Biochemist: The target is a VOC family protein from Erythrobacter: METALEHRAFDVGFVTRDAEPMQRFYQDVLGLQHVATIPVGPDTLIKLAYGRSILKLYVPAAPPTPSADPERWASQAGIRYITVPVDDARATLERCRNAGAPIYSEIVELPADRRAAIVGDPDGNAIELFEDPASMARKTGETA

The starting nanobody is: EVQLVESGGGLVQAGGSLRLSCVASGITLGPYTNAWYRQPPGNERDWVATIWGDGASYADSVKGRFTVSRDNAKNTLYLQMNSLEPEDTATYYCWDFGGWIWGQGTLVTVSS

Computed backbone of the complex, before any changes:
Amino acid sequence: METALEHRAFDVGFVTRDAEPMQRFYQDVLGLQHVATIPVGPDTLIKLAYGRSILKLYVPAAPPTPSADPERWASQAGIRYITVPVDDARATLERCRNAGAPIYSEIVELPADRRAAIVGDPDGNAIELFEDPASMARKTGETA
Amino acid sequence: EVQLVESGGGLVQAGGSLRLSCVASGITLGPYTNAWYRQPPGNERDWVATIWGDGASYADSVKGRFTVSRDNAKNTLYLQMNSLEPEDTATYYCWDFGGWIWGQGTLVTVSS
């Protein structure tokens, strides 16, 4: 029996100047699913699903300026990265590498046979690829 | 119009060097991630190198021989290729990861 907390998830929002590269990365490399494109006055909101979570791309009509030093994600306080749980962090990292993504951190082995890597998306946002075998024992096929 | 235009390919003897250039127009390379790919004759396009901010990564087959760099003032991406081998023969493509845009390619032929 699932608890109410098992159905809850955070959503995350990115502001981007160009939705297409971001959609290609999240959809084609990481396997998120497009579920909506919504006009918000002159702006656009794109929703990409990953399990129970929604990644939102907000595309203002007036293009935003790029983030400064996005690869130095740990040098400043605030929301600096998101985590994408994956079935196989090594395979997913290689897909990202082969798509030309920046590699902020190669695979790091963690206790309990977990592992993580950090890549950048097309806007340079830090994306942690996280593999947890305990979580994966219940489910397969969600990794891009 | 957004364009990436590669140049600097040609015929070179094994052990030689070439520097490839990729000039961008309609898009600015500086804040975003760029990469080089190559497509050997009759094969698929393979990743070679990526550059971002202060970092770079390289395919194992080119580490120590190739160096990717960027000149933001000239809006140009470079690939310095040293100690070339016949296996490096390919069409080399510039890739803008931030814009999801390919260049048209420049041919490198390495003779033995």
């Amino acid at each position: 029996m699932e608890t109410a907390l098992e159905h809850r998830a955070f959503d995350v929002g990115f502001v981007t100047r160009d939705a297409e590269p971001m959609q290609r990365f999240y959809q084609d490399v990481l396997g998120l699913q497009h579920v909506a494109t919504i006009p918000v006055g002159p702006d656009t909101l794109i929703k990409l699903a990953y399990g129970r979570s929604i990644l939102k791309l907000y595309v203002p009509a007036a293009p935003p300026t790029p983030s400064a030093d996005p690869e130095r994600w740990a040098s400043q306080a605030g929301i600096r990265y998101i985590t994408v749980p994956v079935d196989d962090a090594r395979a997913t990292l290689e897909r990202c590498r082969n798509a030309g993504a920046p590699i902020y951190s190669e695979i790091v082995e963690l206790p309990a046979d977990r592992r993580a890597a950090i890549v950048g998306d097309p806007d340079g946002n830090a994306i942690e690829l996280f593999e947890d075998p305990a979580s994966m024992a219940r489910k397969t096929g969600e990794t891009a | 119009e957004v364009q990436l235009v590669e140049s600097g390919g040609g015929l070179v003897q094994a052990g030689g060097s070439l520097r490839l250039s990729c000039v961008a127009s309609g898009i600015t390379l500086g804040p975003y991630t760029n990469a080089w790919y190559r497509q050997p004759p009759g094969n698929e396009r393979d990743w070679v190198a990526t550059i971002w901010g202060d970092g770079a990564s390289y395919a194992d087959s080119v580490k120590g021989r190739f160096t990717v760099s960027r000149d933001n003032a000239k809006n140009t991406l470079y690939l310095q290729m040293n100690s070339l081998e016949p296996e490096d023969t390919a069409t080399y493509y510039c890739w803008d990861f931030g814009g999801w845009i390919w260049g048209q390619g420049t041919l490198v032929t390495v003779s033995s």

Structural biologist: Every structure and effect here comes from computational prediction, with no binding measured.

Biochemist: What does the binder gain or lose with T33→S/G53→R, in CDR1 and CDR2?

Structural biologist: The predicted effect is positive, and this candidate becomes the incumbent, the design to build on. Serine keeps threonine's packing against target P102 and adds a hydrogen bond to the target's G100 backbone. Where glycine only grazes target E71, arginine bonds to the A68 backbone and forms a salt bridge with D69, though it sits near the like-charged R72. Either replacement could supply the gain.

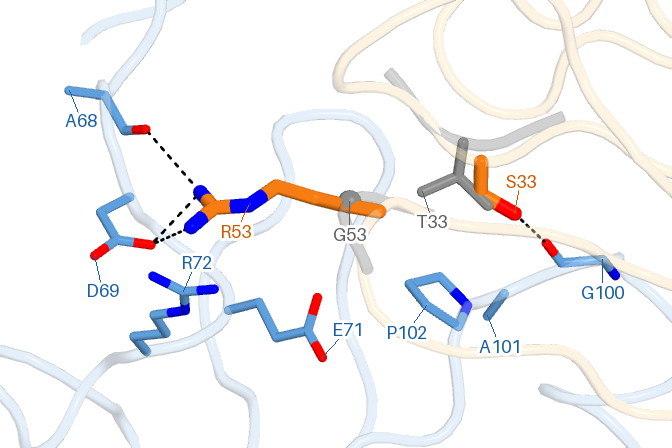
T33→S/G53→R, with old side chains gray, new ones orange and target residues, including A68, D69, R72, G100 and P102, blue. Dashes in these pictures mark polar contacts in a single prediction; the description keeps to bonds found in a majority of the models.

Biochemist: What about D54→E/W100→Y, in CDR2 and CDR3?

Structural biologist: That is expected to be a much weaker binder. Glutamate keeps the salt bridge to target R72, but its charge now lies near D69 as well as E71. Tyrosine still meets target P21, R24 and F25, yet loses tryptophan's contact with P122. Added repulsion and a smaller ring may both contribute.

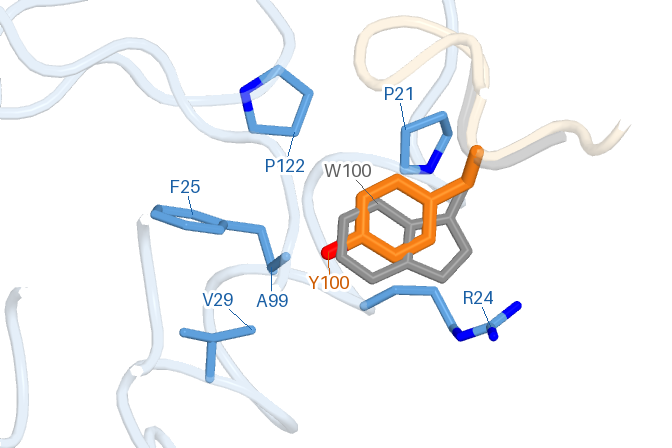
W100→Y beside target P21, R24, F25 and P122.

Biochemist: And S33→T/A35→L, both in CDR1?

Structural biologist: The predicted effect is strongly negative. Threonine gives up the hydrogen bond to target G100, while leucine presses against that glycine, which alanine hardly reaches. Despite some new contacts elsewhere, the binder's framework Y37 loses its bonds to the target backbone at N98 and G100. Leucine's bulk may be shifting the interface.

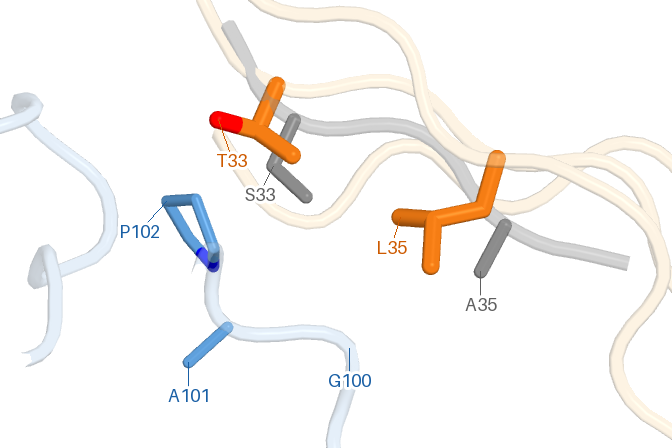
S33→T/A35→L beside target G100, A101 and P102.

Biochemist: How does D54→Y/F97→M fare?

Structural biologist: It is expected to be a weaker binder than the incumbent. Tyrosine trades the salt bridge for packing along target D69, E71 and R72. In CDR3, methionine retains phenylalanine's contacts with target F25, A101, D121 and P122, but misses A99, G100 and P102. Binder W95 also loses its bond to the target's A99 backbone. A flexible chain may fill this site less well than a ring, though the pair leaves the cause open.

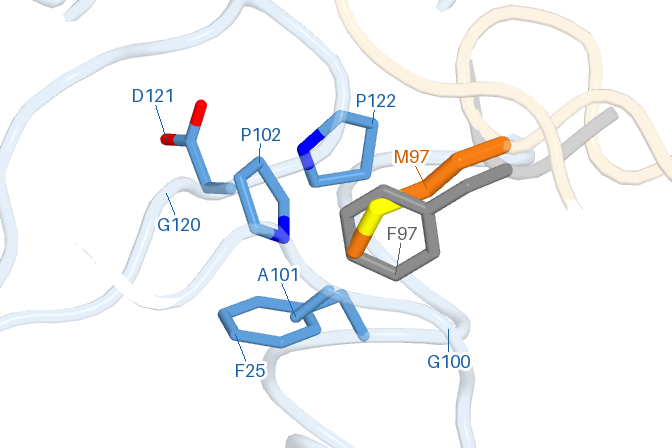
F97→M among target F25, G100, A101, P102 and P122.

Biochemist: What happens with Y32→H/R53→W, in CDR1 and CDR2?

Structural biologist: A far weaker binder is expected. In the incumbent, Y32 only skims the target, while R53 bonds to target A68 and D69. Tryptophan cannot form that salt bridge, a plausible cost, but this candidate cannot be placed reliably, so its contacts are unknown.

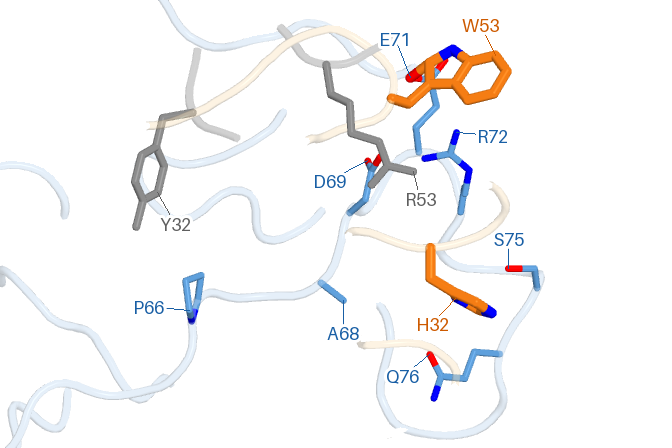
Y32→H/R53→W with target P66, A68, D69 and R72.

Biochemist: And F97→R by itself?

Structural biologist: The predicted effect is sharply negative, and no dependable binding arrangement emerges. The binder's phenylalanine nestles among target F25, A101, P102, P122 and their neighbors. That largely nonpolar site probably offers too little to repay a charged group for shedding its water.

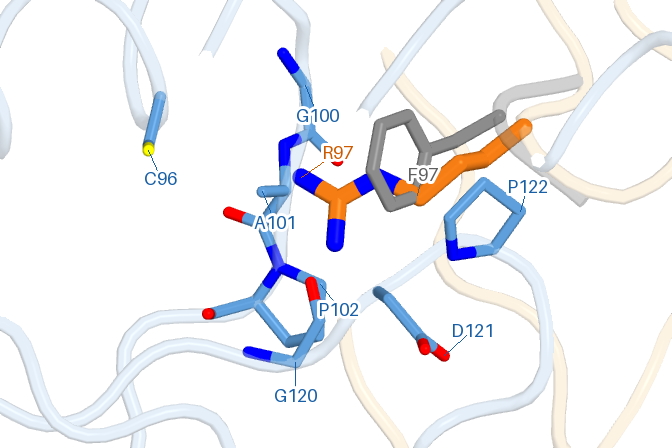
F97→R overlaid on the incumbent's pose, with target G100, P102, D121 and P122.

Biochemist: What comes of S33→N/W52→Y?

Structural biologist: This candidate is expected to be a much weaker binder, and its placement is uncertain. The incumbent's S33 bonds to target G100, and its W52, in CDR2, rests on target P102 and I103. Asparagine may be too large so near the backbone, or tyrosine may cover too little nonpolar surface.

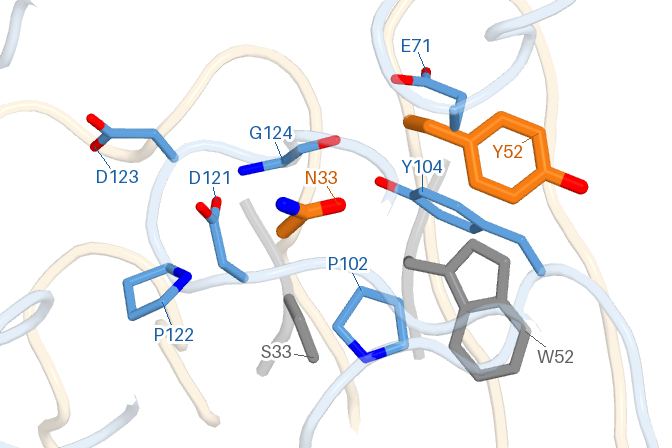
S33→N/W52→Y with target E71, P102 and Y104.

Biochemist: How about the CDR3 neighbors, F97→L/G98→Y?

Structural biologist: Their predicted effect is strongly negative. Of phenylalanine's partners, leucine keeps only target P122, which binder W100 no longer touches. Tyrosine reaches further than glycine, hydrogen bonding to target R17 and lying against D123, but those additions apparently cannot make up for the lost central packing.

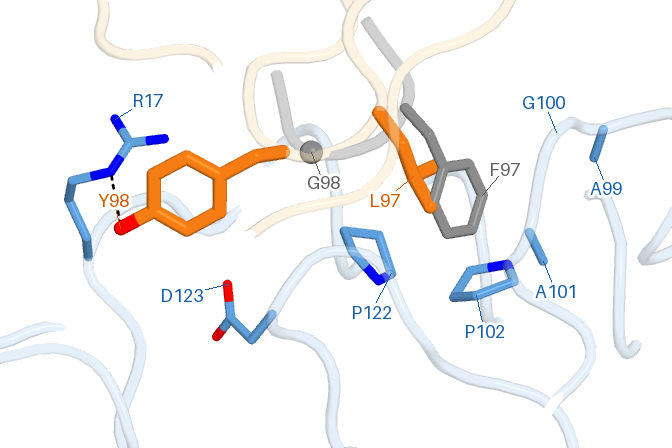
F97→L/G98→Y with target R17, P102, P122 and D123.

Biochemist: What does G98→K do alone?

Structural biologist: It is expected to give a stronger binder, and it enters the incumbent. Glycine only brushes target P21 and P122. Lysine lies against P122 and forms a salt bridge with target D123. Its hydrocarbon stem and positive tip seem well matched to a proline beside an aspartate.

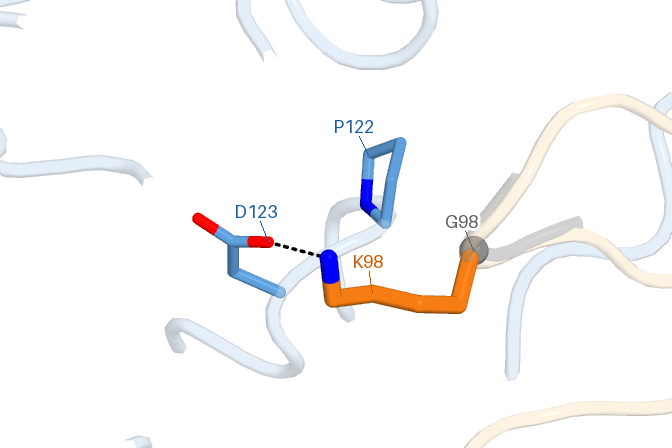
G98→K beside target P122 and D123.

Biochemist: And W100→Y on its own?

Structural biologist: The predicted effect is large and negative, leaving no trustworthy pose. Tryptophan spans target P21, R24, F25 and P122, a patch that a smaller ring probably covers poorly. This replacement could therefore account for the earlier D54→E/W100→Y result without any harm from glutamate.

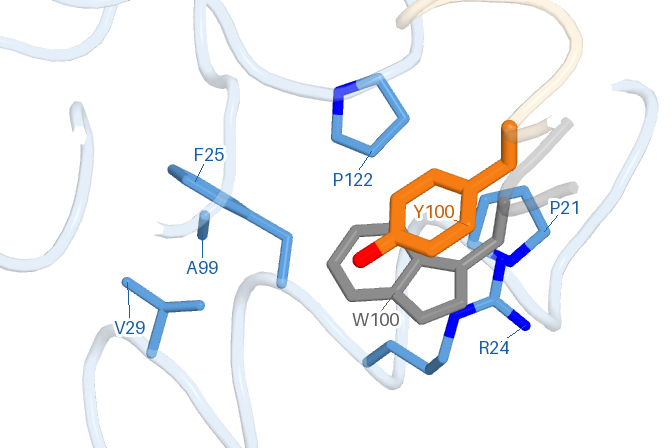
W100→Y with target P21, R24, F25 and P122.

Biochemist: Where does D54→Y/G99→R land?

Structural biologist: A stronger binder is expected, so both replacements carry forward. Tyrosine gives up the salt bridge to target R72, but packs along D69, E71 and R72, hydrogen bonds to D69 and removes a negative charge near E71. Binder W52 gains a hydrogen bond to target E71, and binder R53 is no longer close to target R72. In CDR3, R99 just grazes target P21, as glycine does. The contacts point toward tyrosine, though it is not isolated, and suggest that methionine is the liability in D54→Y/F97→M.

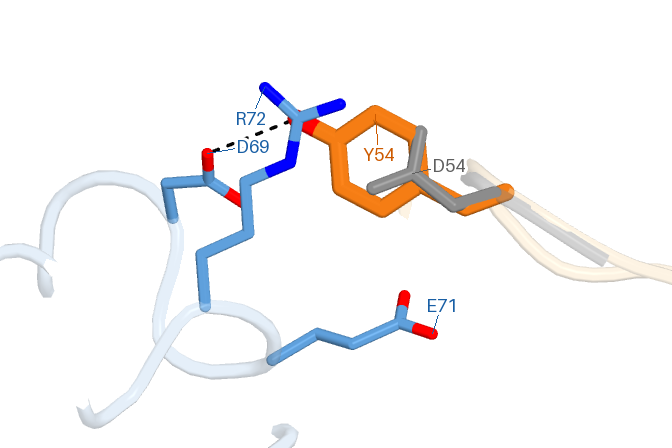
D54→Y beside target D69, E71 and R72.

Biochemist: What about T50→V in CDR2?

Structural biologist: It is expected to be a far weaker binder. Both side chains sit against target G100, so the contacts do not explain it. Valine has a methyl in place of threonine's hydroxyl, which hints that the hydroxyl matters.

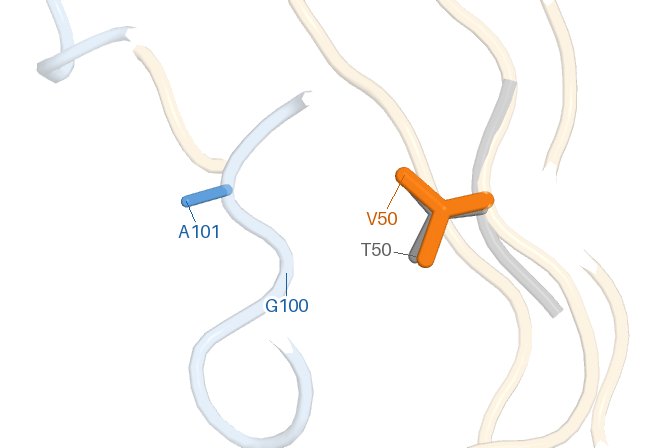
T50→V beside target G100 and A101.

Biochemist: How does Y32→I/S33→T compare?

Structural biologist: The predicted effect is negative. Isoleucine loses tyrosine's already faint hold on the target. Threonine keeps its contact with target P102 but again lacks the G100 hydrogen bond, and binder W52 now touches target E71 without bonding to it. The recurring loss at position 33 suggests that threonine's extra methyl hinders the hydroxyl's approach.

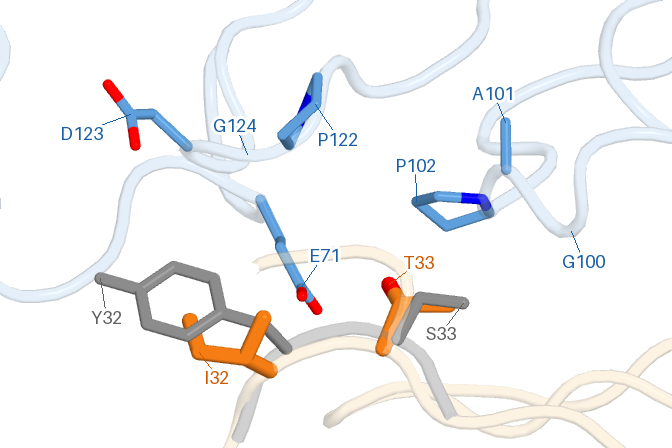
Y32→I/S33→T with target E71, G100, P102 and P122.

Biochemist: And T50→D/Y54→E, both in CDR2?

Structural biologist: That candidate is expected to be a much weaker binder, with no settled position on the target. It replaces the threonine against target G100 and the tyrosine along D69, E71 and R72. Burying aspartate could be costly, and the target's acidic residues may repel glutamate.

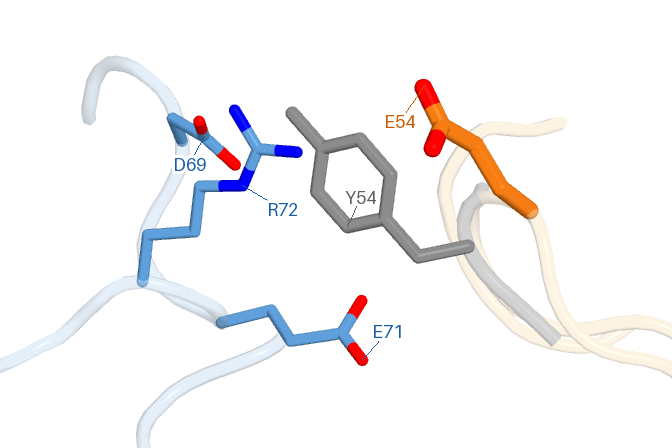
Y54→E overlaid on the incumbent's pose, with target D69, E71 and R72.

Biochemist: What is the effect of F97→N?

Structural biologist: It is predicted to be strongly negative, and the new contacts cannot be assigned. Asparagine is neutral, so charge is unlikely to be the only problem at this position. A small polar group probably cannot replace the ring's packing among target F25, P102 and P122.

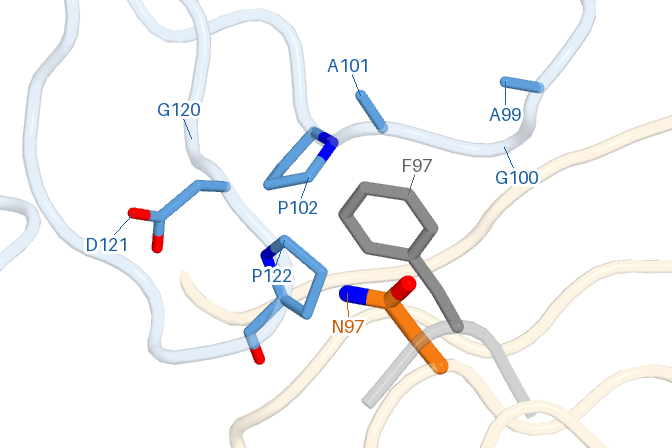
F97→N overlaid on the incumbent's pose, with target A99, A101, P102 and P122.

Biochemist: What about Y32→D/F97→S?

Structural biologist: A far weaker binder is expected, again without a reliable pose. Serine would leave much of phenylalanine's space empty, while aspartate puts a negative charge where tyrosine skims target D123. The other replacements at binder position 97 make serine the likelier cause.

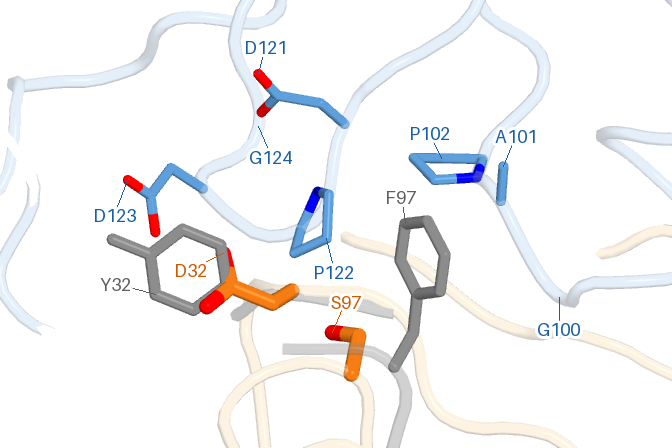
Y32→D/F97→S overlaid on the incumbent's pose, with target P102, P122 and D123.

Biochemist: And S33→G/S57→V, in CDR1 and CDR2?

Structural biologist: The predicted effect is heavily negative, and the binding geometry is unresolved. Glycine removes the serine side chain beside target G100 and P102 and may loosen the loop. Binder S57 barely reaches target R97, but a cost from valine cannot be excluded.

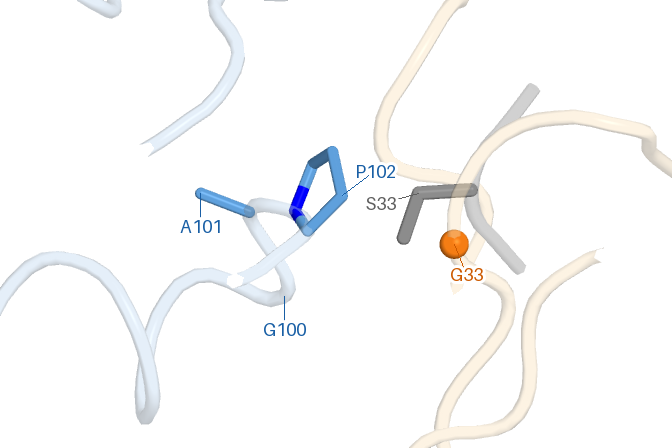
S33→G with target G100, A101 and P102.

Biochemist: Which design comes out best overall?

Structural biologist: The one carrying T33→S/G53→R/D54→Y/G98→K/G99→R. Its interface is confidently modelled, and it is expected to be a much stronger binder than the start.

Its sequence is: EVQLVESGGGLVQAGGSLRLSCVASGITLGPYSNAWYRQPPGNERDWVATIWRYGASYADSVKGRFTVSRDNAKNTLYLQMNSLEPEDTATYYCWDFKRWIWGQGTLVTVSS

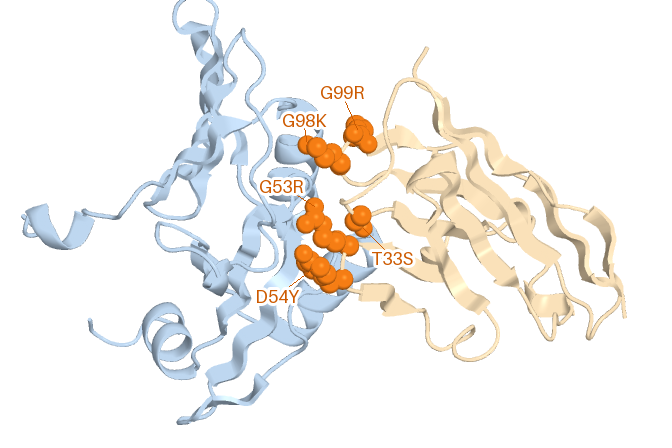
The whole final complex, with the target pale blue, the binder pale orange and side chains that differ from the start as orange spheres.

Biochemist: So what does this target want from a binder?

Structural biologist: The predictions favor an aromatic core, with binder F97 among target F25, P102 and P122, binder W100 across target P21, R24, F25 and P122, and binder W52 on target P102 and I103. The target backbone from N98 to G100 takes hydrogen bonds from the binder's S33, Y37 and W95, with its W47 and T50 packed alongside. At the edges, they favor lysine at binder position 98 facing target D123, and probably tyrosine at 54 along target D69, E71 and R72. The binder's R53 and R99 are less certain, since both arrive with other replacements and neither is a main contact in the final model.

The predictions argue against replacing the binder's F97, shrinking its W100 or exchanging its T50 for valine. More tentatively, because the evidence comes from pairs, they favor keeping serine at 33, avoiding bulk at 35 and keeping acids out of 50 and 54.